Side-chain changes in a minibinder against a hemerythrin-like protein

The target is a hemerythrin-like domain-containing protein from the Bacteroidota/Chlorobiota group.

Target sequence: MQRVKLFEAAHKGLRNALSQFSFLLGKCDFNNSVDIAKLHSLGKDVFMMLSTHANDENSVILTALEEKIPGSSKQDMEDHERLEQEQDAIEKLLDDIKELNAKGAEASGSGAELYIKFSKFHGDYLLHTVEEETETQRLLWENFTDQELHAMRGKIIGRFTPEAFEKWQSYIMPAITQSDLLMMLGGMKANAPEQFTKLVVMAEKFLPAEEFTAIKEKLK

Starting binder sequence: SESSEESLNYLLDVVQLLIFIFKHYDNDPKSVVSVLIKAIDNSSGGDISSETRKEYIKIVMDVIREMKEGSKPEDKDFYESVLELLAALL

This is the structural model for those sequences.
């Protein structure tokens, strides 16, 4: 059996969220208040999820790794600090653009700046997630039992509100493999059929109709 | 052994989601304990020894303690109630 992967599902969700923001950013007309509002709204969700994810990694996963092997978390924590600074600059610029638009002022110059800064941030973030899914994951597997890794995940899951959980699922469910989604849903169906229905409602809401139909057929 | 570990890992993946759903949508410690025990029994193919069952309960309790540690103050009573009910089965 494959070892416990602490990063993969969350990172697939975050990569999806970043890609949606990147796509919308490229299409955004910075003279159009509807376009700016859509971009700002998506940004609030995406950047809050990124901040929450980094905080959970720092406080639970990287703390445990540092205690086991002093110095082992340094690269990832430095990356998080650098990415946070880049993110703060992007969020400020996004807020400034919304404010300029509300005043009827020109925002196209700030929009061009945002496009470049986000593009760099997106690349930096993807490279960081590769480091976590390769080197950090290897260190975790070498130094912790799967039970200990599950305990770390449990601490992070304990922090979620139902609203945050549903928000994350809206990005995760369409971004993971059909096999992984079937394992999650099948386990719920087998053990708690009434509660399984709540996840099926989310899957129907968040998946393309063709993908949901295929999932529903395999769960019969 | 490998089959055992695979079953336990799958169990723990499912357990975390079950507990979260019950906490936030049902908020009933007795119901979730009933479902957890069923999930433990099912993970072994249905013929689990009393000692293995207790071992799995202890492992599940370790995960729940960490979920409690991560949880907001208003949620801690739910996790504590689940832990007390599970401990009574040891």
């Amino acid at each position: 059996m494959q070892r416990v992967k602490l990063f993969e599902a969350a990172h697939k969700g975050l990569r999806n969220a970043l890609s949606q923001f990147s796509f919308l950013l490229g299409k955004c007309d910075f003279n159009n208040s509807v376009d700016i509002a859509k971009l700002h709204s998506l940004g609030k969700d995406v950047f809050m999820m990124l901040s929450t994810h980094a905080n959970d990694e720092n406080s639970v996963i990287l703390t445990a790794l540092e205690e086991k092997i002093p110095g082992s978390s340094k690269q990832d924590m430095e990356d998080h600090e650098r990415l946070e600074q880049e993110q703060d600059a992007i969020e400020k610029l996004l807020d400034d653009i919304k404010e300029l638009n509300a005043k009827g002022a020109e925002a196209s110059g700030s929009g061009a700046e945002l496009y470049i800064k986000f593009s760099k941030f997106h690349g930096d973030y993807l490279l960081h997630t590769v480091e976590e899914e390769t080197e950090t994951q290897r260190l975790l597997w070498e130094n912790f039992t799967d039970q200990e890794l599950h305990a770390m995940r449990g601490k992070i899951i304990g922090r979620f509100t139902p609203e945050a959980f549903e928000k994350w699922q809206s990005y995760i469910m369409p971004a993971i493999t059909q096999s992984d989604l079937l394992m999650m849903l099948g386990g719920m169906k087998a053990n708690a059929p009434e509660q399984f229905t709540k996840l099926v409602v989310m899957a129907e809401k968040f998946l393309p109709a063709e993908e949901f139909t295929a999932i529903k057929e395999k769960l019969k | 052994s490998e089959s055992s570990e695979e079953s336990l890992n799958y169990l723990l993946d499912v357990v975390q989601l079950l507990i979260f759903i019950f906490k936030h949508y049902d908020n009933d410690p007795k119901s979730v304990v009933s479902v957890l025990i069923k999930a433990i029994d099912n993970s072994s193919g249905g013929d689990i020894s009393s000692e293995t069952r207790k071992e799995y309960i202890k492992i599940v309790m370790d995960v729940i303690r960490e979920m409690k540690e991560g949880s907001k103050p208003e949620d801690k009573d739910f996790y504590e109630s689940v832990l007390e009910l599970l401990a009574a089965l040891l």

All structures and effects come from comparing computed models, and none is measured.

1. With tyrosine in place of binder Leu18 and leucine in place of Glu66, predicted binding is much looser. Leu18, in helix 1, rests on target Met188; tyrosine adds hydrogen bonds to target Gly187 and Asn191, but binder Val14 loses Gly187. In helix 3, Leu66 keeps target Ala151 and releases Lys155. Neither change can be blamed individually.

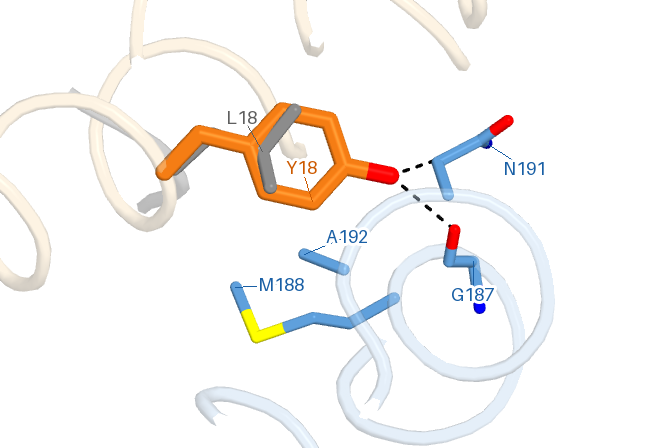
Tyrosine in place of Leu18 near target Gly187, Met188 and Asn191, with the old side chain gray, the new one orange and target residues blue. Throughout, dashed lines are the polar contacts of just the one model drawn; the text follows the consensus of the predictions, so the two can differ.

2. Alanine in place of binder Val14, with glutamine in place of Glu69: modelled binding deteriorates sharply. The parent's valine covers target Gly187, and its glutamate lies against target Lys155. The variant cannot be placed reliably on the target, so lost nonpolar bulk and lost charge are only possible causes.

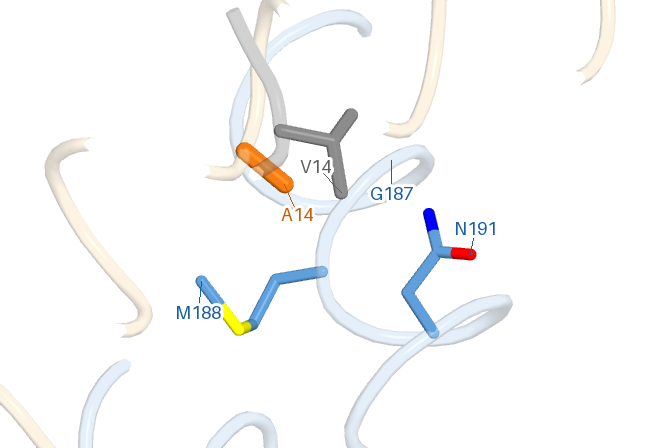
Alanine in place of Val14 near target Gly187, Met188 and Asn191.

3. Glutamine in place of binder Glu5 and tyrosine in place of Phe22 are predicted to favor complex formation. Gln5 settles against target Met1, which glutamate only grazed, and Tyr22 extends its contact from target Gln195 to Ala192. Binder Asn9 and Asp13 gain hydrogen bonds to target His150, though binder Asp26 loses its bond to Gln195. This variant becomes the parent.

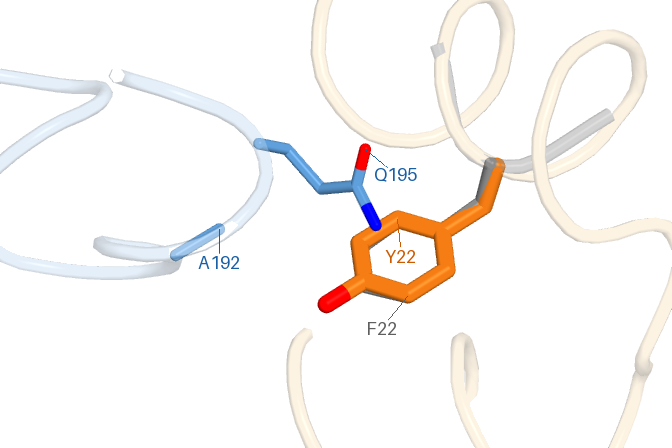
Tyrosine in place of Phe22 near target Ala192 and Gln195.

4. Phenylalanine in place of binder Tyr10 and methionine in place of Gln16 are together about neutral for predicted binding. Both give up hydrogen bonds to the target backbone, at Met183 and Gly187 for Tyr10 and at His150 for Gln16. The replacements lie against those same residues, so nonpolar contact may compensate. The parent is retained.

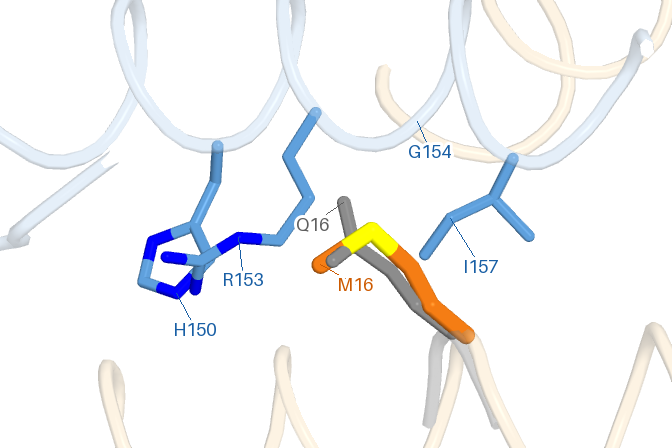
Methionine in place of Gln16 near target His150, Arg153, Gly154 and Ile157.

5. With threonine in place of binder Gln5 and glutamine in place of Val35, the binder is expected to hold much more loosely. Thr5 still meets target Met1, and Gln35, in helix 2, only brushes target Asn191 and Ala192, as valine did. The contacts do not explain the loss.

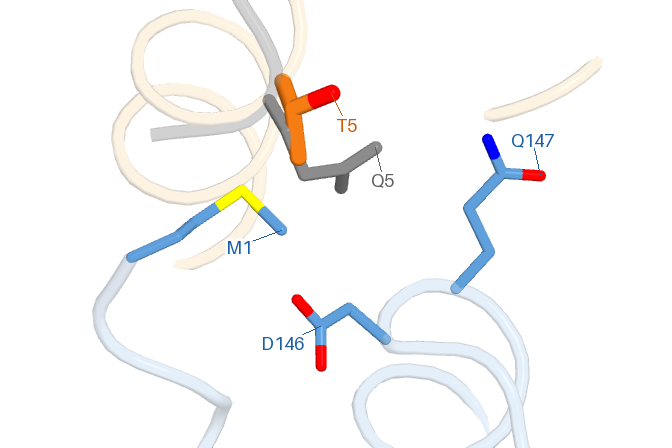
Threonine in place of Gln5 near target Met1, Asp146 and Gln147.

6. Tryptophan in place of binder Glu6, with tyrosine in place of Ile21: computed binding holds steady. Trp6 leaves target Met1 and finds little else. Tyr21 reaches beyond target Phe165 and Gln195 to Met188, Lys198 and Leu199, but binder Leu17 loses Leu199, suggesting that the ring partly takes over a neighbor's role. Neither change is kept.

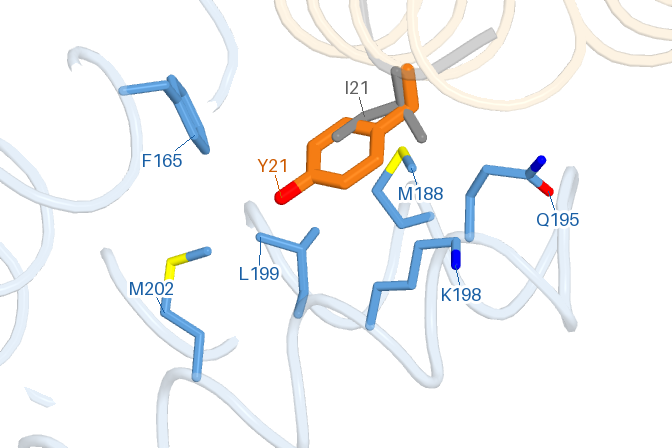
Tyrosine in place of Ile21 near target Phe165, Met188, Gln195, Lys198 and Leu199.

7. Relative to the parent, tryptophan in place of binder Tyr10 and threonine in place of Glu66 are predicted to disfavor the complex. Trp10 lies on target Met183 and Gly187 without tyrosine's hydrogen bonds, while Thr66 adds a bond to the target backbone at Ala151. Variant 4 tolerates losing the same tyrosine bonds, so the larger ring or the threonine may be responsible.

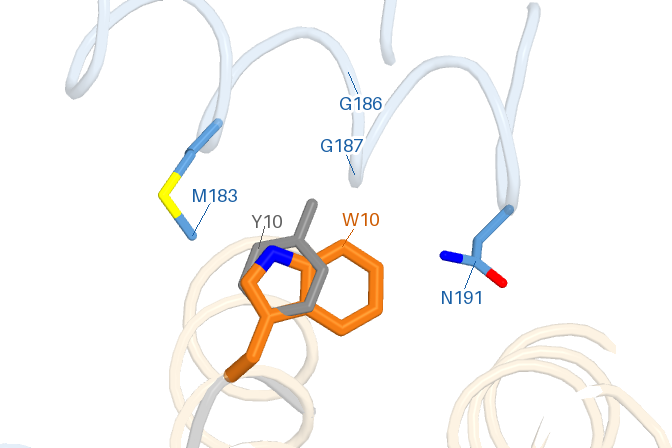
Tryptophan in place of Tyr10 near target Met183 and Gly187.

8. Glutamine in place of binder Glu6 and methionine in place of Leu18 have little effect on modelled binding. Gln6 keeps target Met1 and hydrogen-bonds to the backbone of Gln2. Flexible, nonpolar Met18 preserves leucine's contact with target Met188 and reaches Asn191. The parent stays.

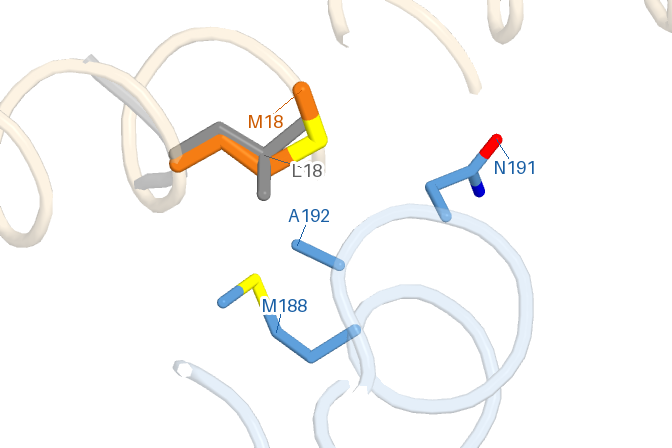
Methionine in place of Leu18 near target Met188, Asn191 and Ala192.

9. With tyrosine in place of binder Glu2 and lysine in place of Asn9, predicted binding is far weaker. Position 2 has no stable contact before or after. Asn9 hydrogen-bonds to target Asp146 and His150, whereas lysine holds neither, despite a charge complementary to aspartate. The site probably suits a short polar side chain.

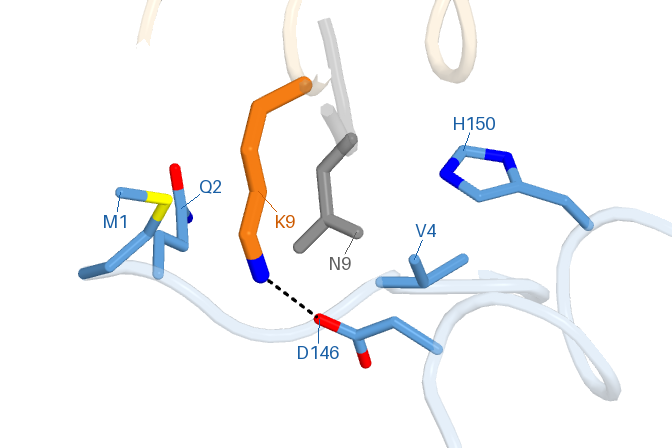
Lysine in place of Asn9 near target Asp146 and His150.

10. Phenylalanine in place of binder Leu17, with valine in place of Ile21: computed binding falls steeply. Phe17 meets the same hydrophobic cluster as leucine, target Phe165, Met184, Met188 and Leu199, while the shorter Val21 loses Phe165. A poorly fitting ring, a gap beside it, or both could account for this.

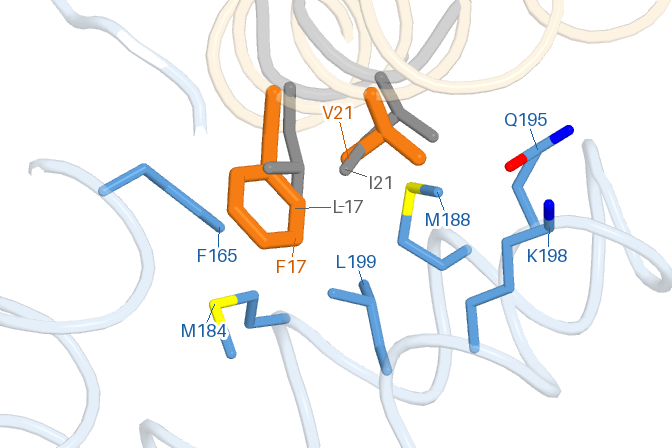
Phenylalanine in place of Leu17 and valine in place of Ile21 near target Phe165, Met184, Met188 and Leu199.

11. Leucine in place of binder Met67 and alanine in place of Ser71 strongly disfavor the modelled complex. Leu67 retains target Gly154 and Ile157, and loop position 71 remains barely within reach of target Gly158. Binder Phe20 loses target Thr161, but the contacts offer no clear explanation.

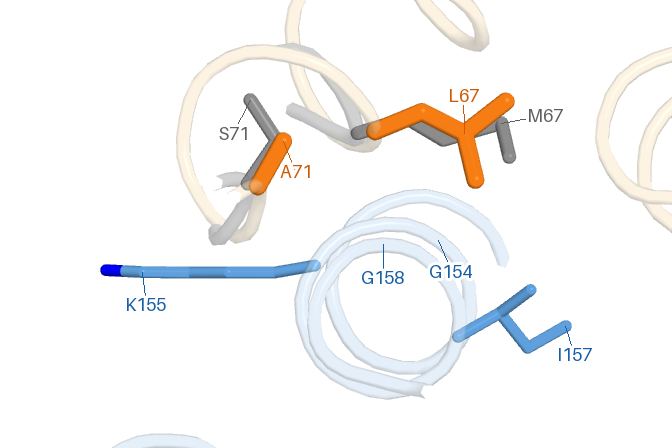
Leucine in place of Met67 and alanine in place of Ser71 near target Gly154, Ile157 and Gly158.

12. Phenylalanine in place of binder Leu12 and tryptophan in place of Tyr22 greatly hinder predicted binding. Phe12 adds target Gln147 to its His150 contact, while Trp22 keeps target Gln195 but loses Ala192. Binder Asn9 and Tyr10 lose hydrogen bonds to target His150 and Met183, respectively, suggesting that the added bulk unseats helix 1.

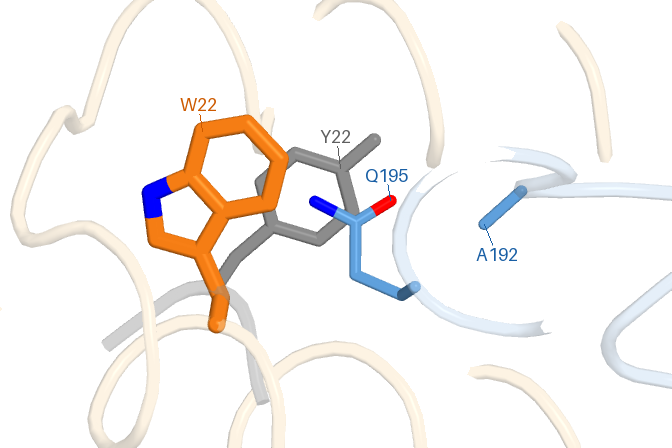
Tryptophan in place of Tyr22 near target Ala192 and Gln195.

13. With serine in place of binder Val35 and alanine in place of Glu66, the binder is predicted to bind more tightly. The serine hydroxyl can hydrogen-bond where valine cannot, and Ser35 engages the target backbone at Asn191. Ala66 keeps target Ala151 and releases Lys155. Binder Tyr22 and Tyr25 also gain hydrogen bonds, to target Gln195 and Glu166 respectively. The smaller side chains may let the helices settle better, and this variant becomes the parent.

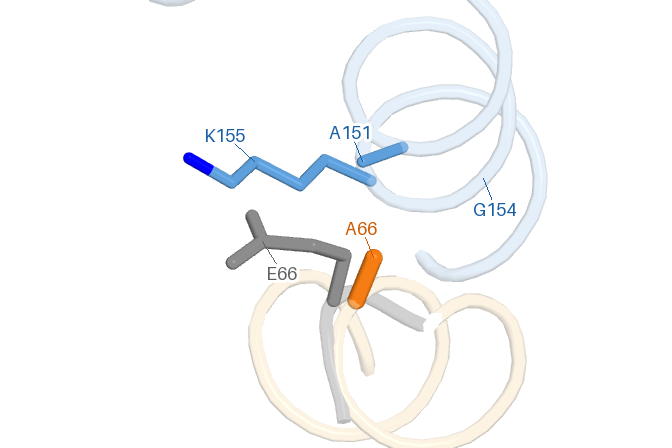
Alanine in place of Glu66 near target Ala151, Gly154 and Lys155.

14. Tryptophan in place of binder Asp13, with asparagine in place of Gln16: expected binding declines. Trp13 trades a salt bridge with target Arg153 and a hydrogen bond to His150 for contact with Met183 and Met184. Asn16 keeps its bond to the His150 backbone but no longer reaches Arg153. Abandoning that arginine is a plausible cause.

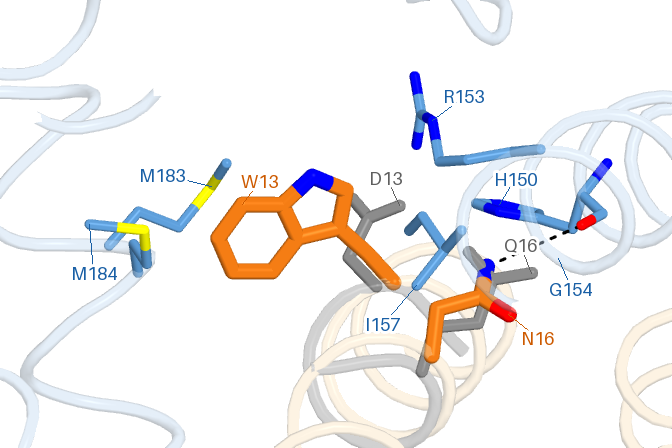
Asparagine in place of Gln16 and tryptophan in place of Asp13 near target His150, Arg153, Met183 and Met184.

15. Asparagine in place of binder Glu6 and serine in place of Met67 disfavor the predicted complex. Position 6 stays marginal, skimming target Met1 and Gln2. Ser67 replaces methionine's packing against target Gly154 with a hydrogen bond to its backbone, which may be a poor exchange. Binder Tyr25 also loses its bond to target Glu166.

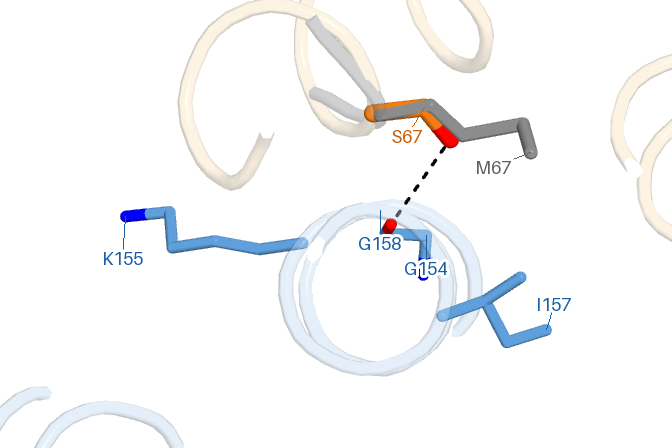
Serine in place of Met67 near target Gly154 and Ile157.

16. Valine in place of binder Ile59 and leucine in place of Ser71 hinder modelled binding. Val59, in helix 3, still touches target Gln147, and Leu71 only skirts target Gly158 and Arg159. Binder Tyr25 again loses target Glu166, but the local contacts leave the decline unexplained.

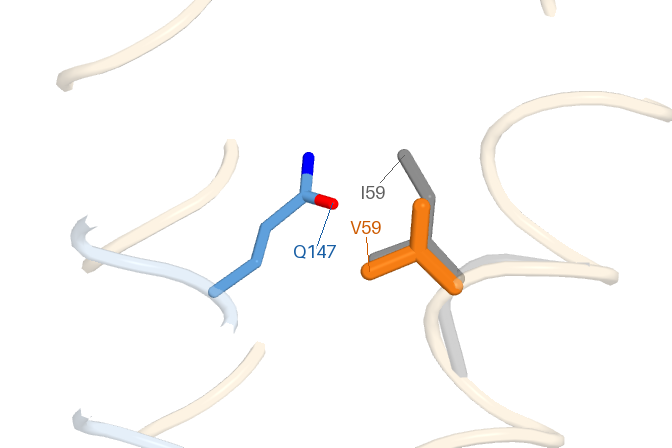
Valine in place of Ile59 near target Gln147.

The best design is variant 13, which carries Gln5, Tyr22, Ser35 and Ala66. It is predicted to bind better than the starting design, with a confidently modelled interface.

Final binder sequence: SESSQESLNYLLDVVQLLIFIYKHYDNDPKSVVSSLIKAIDNSSGGDISSETRKEYIKIVMDVIRAMKEGSKPEDKDFYESVLELLAALL

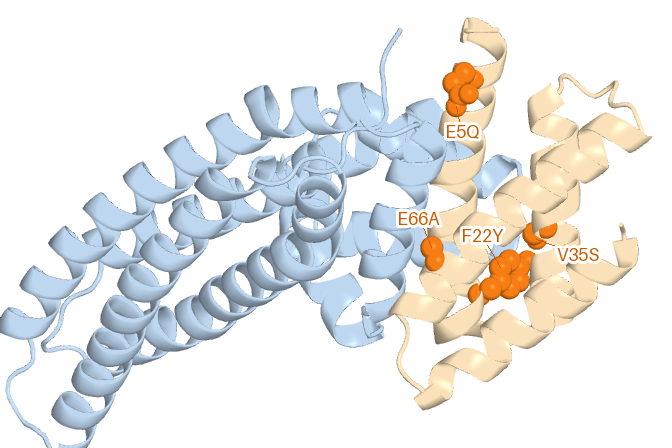
The final complex, with the target pale blue, the binder pale orange and side chains that differ from the start as orange spheres.

The predictions favor an interface carried by binder helix 1, although paired changes make each position's preference an inference. At its center, nonpolar binder Val14, Leu17, Leu18, Phe20 and Ile21 cover target Ile157, Phe165, Met184, Gly187, Met188 and Leu199. Short polar binder residues hold one end, with Asn9 at target Asp146 and His150 and acidic Asp13 at Arg153. At the other, binder Tyr22 and Tyr25 hydrogen-bond to target Gln195 and Glu166. On the flanking helices, the models favor small serine at binder position 35 together with alanine at 66, while retaining Met67 against target Gly154 and Glu69 paired with target Lys155.

Binder Phe10, Met16, Met18 and Tyr21 appear tolerated in the combinations tried. The predictions argue against shrinking binder Val14 or Ile21, replacing Asn9 or Asp13 with large side chains, and introducing rings at 12, 17 or 18. Additional contacts alone do not reliably improve predicted binding.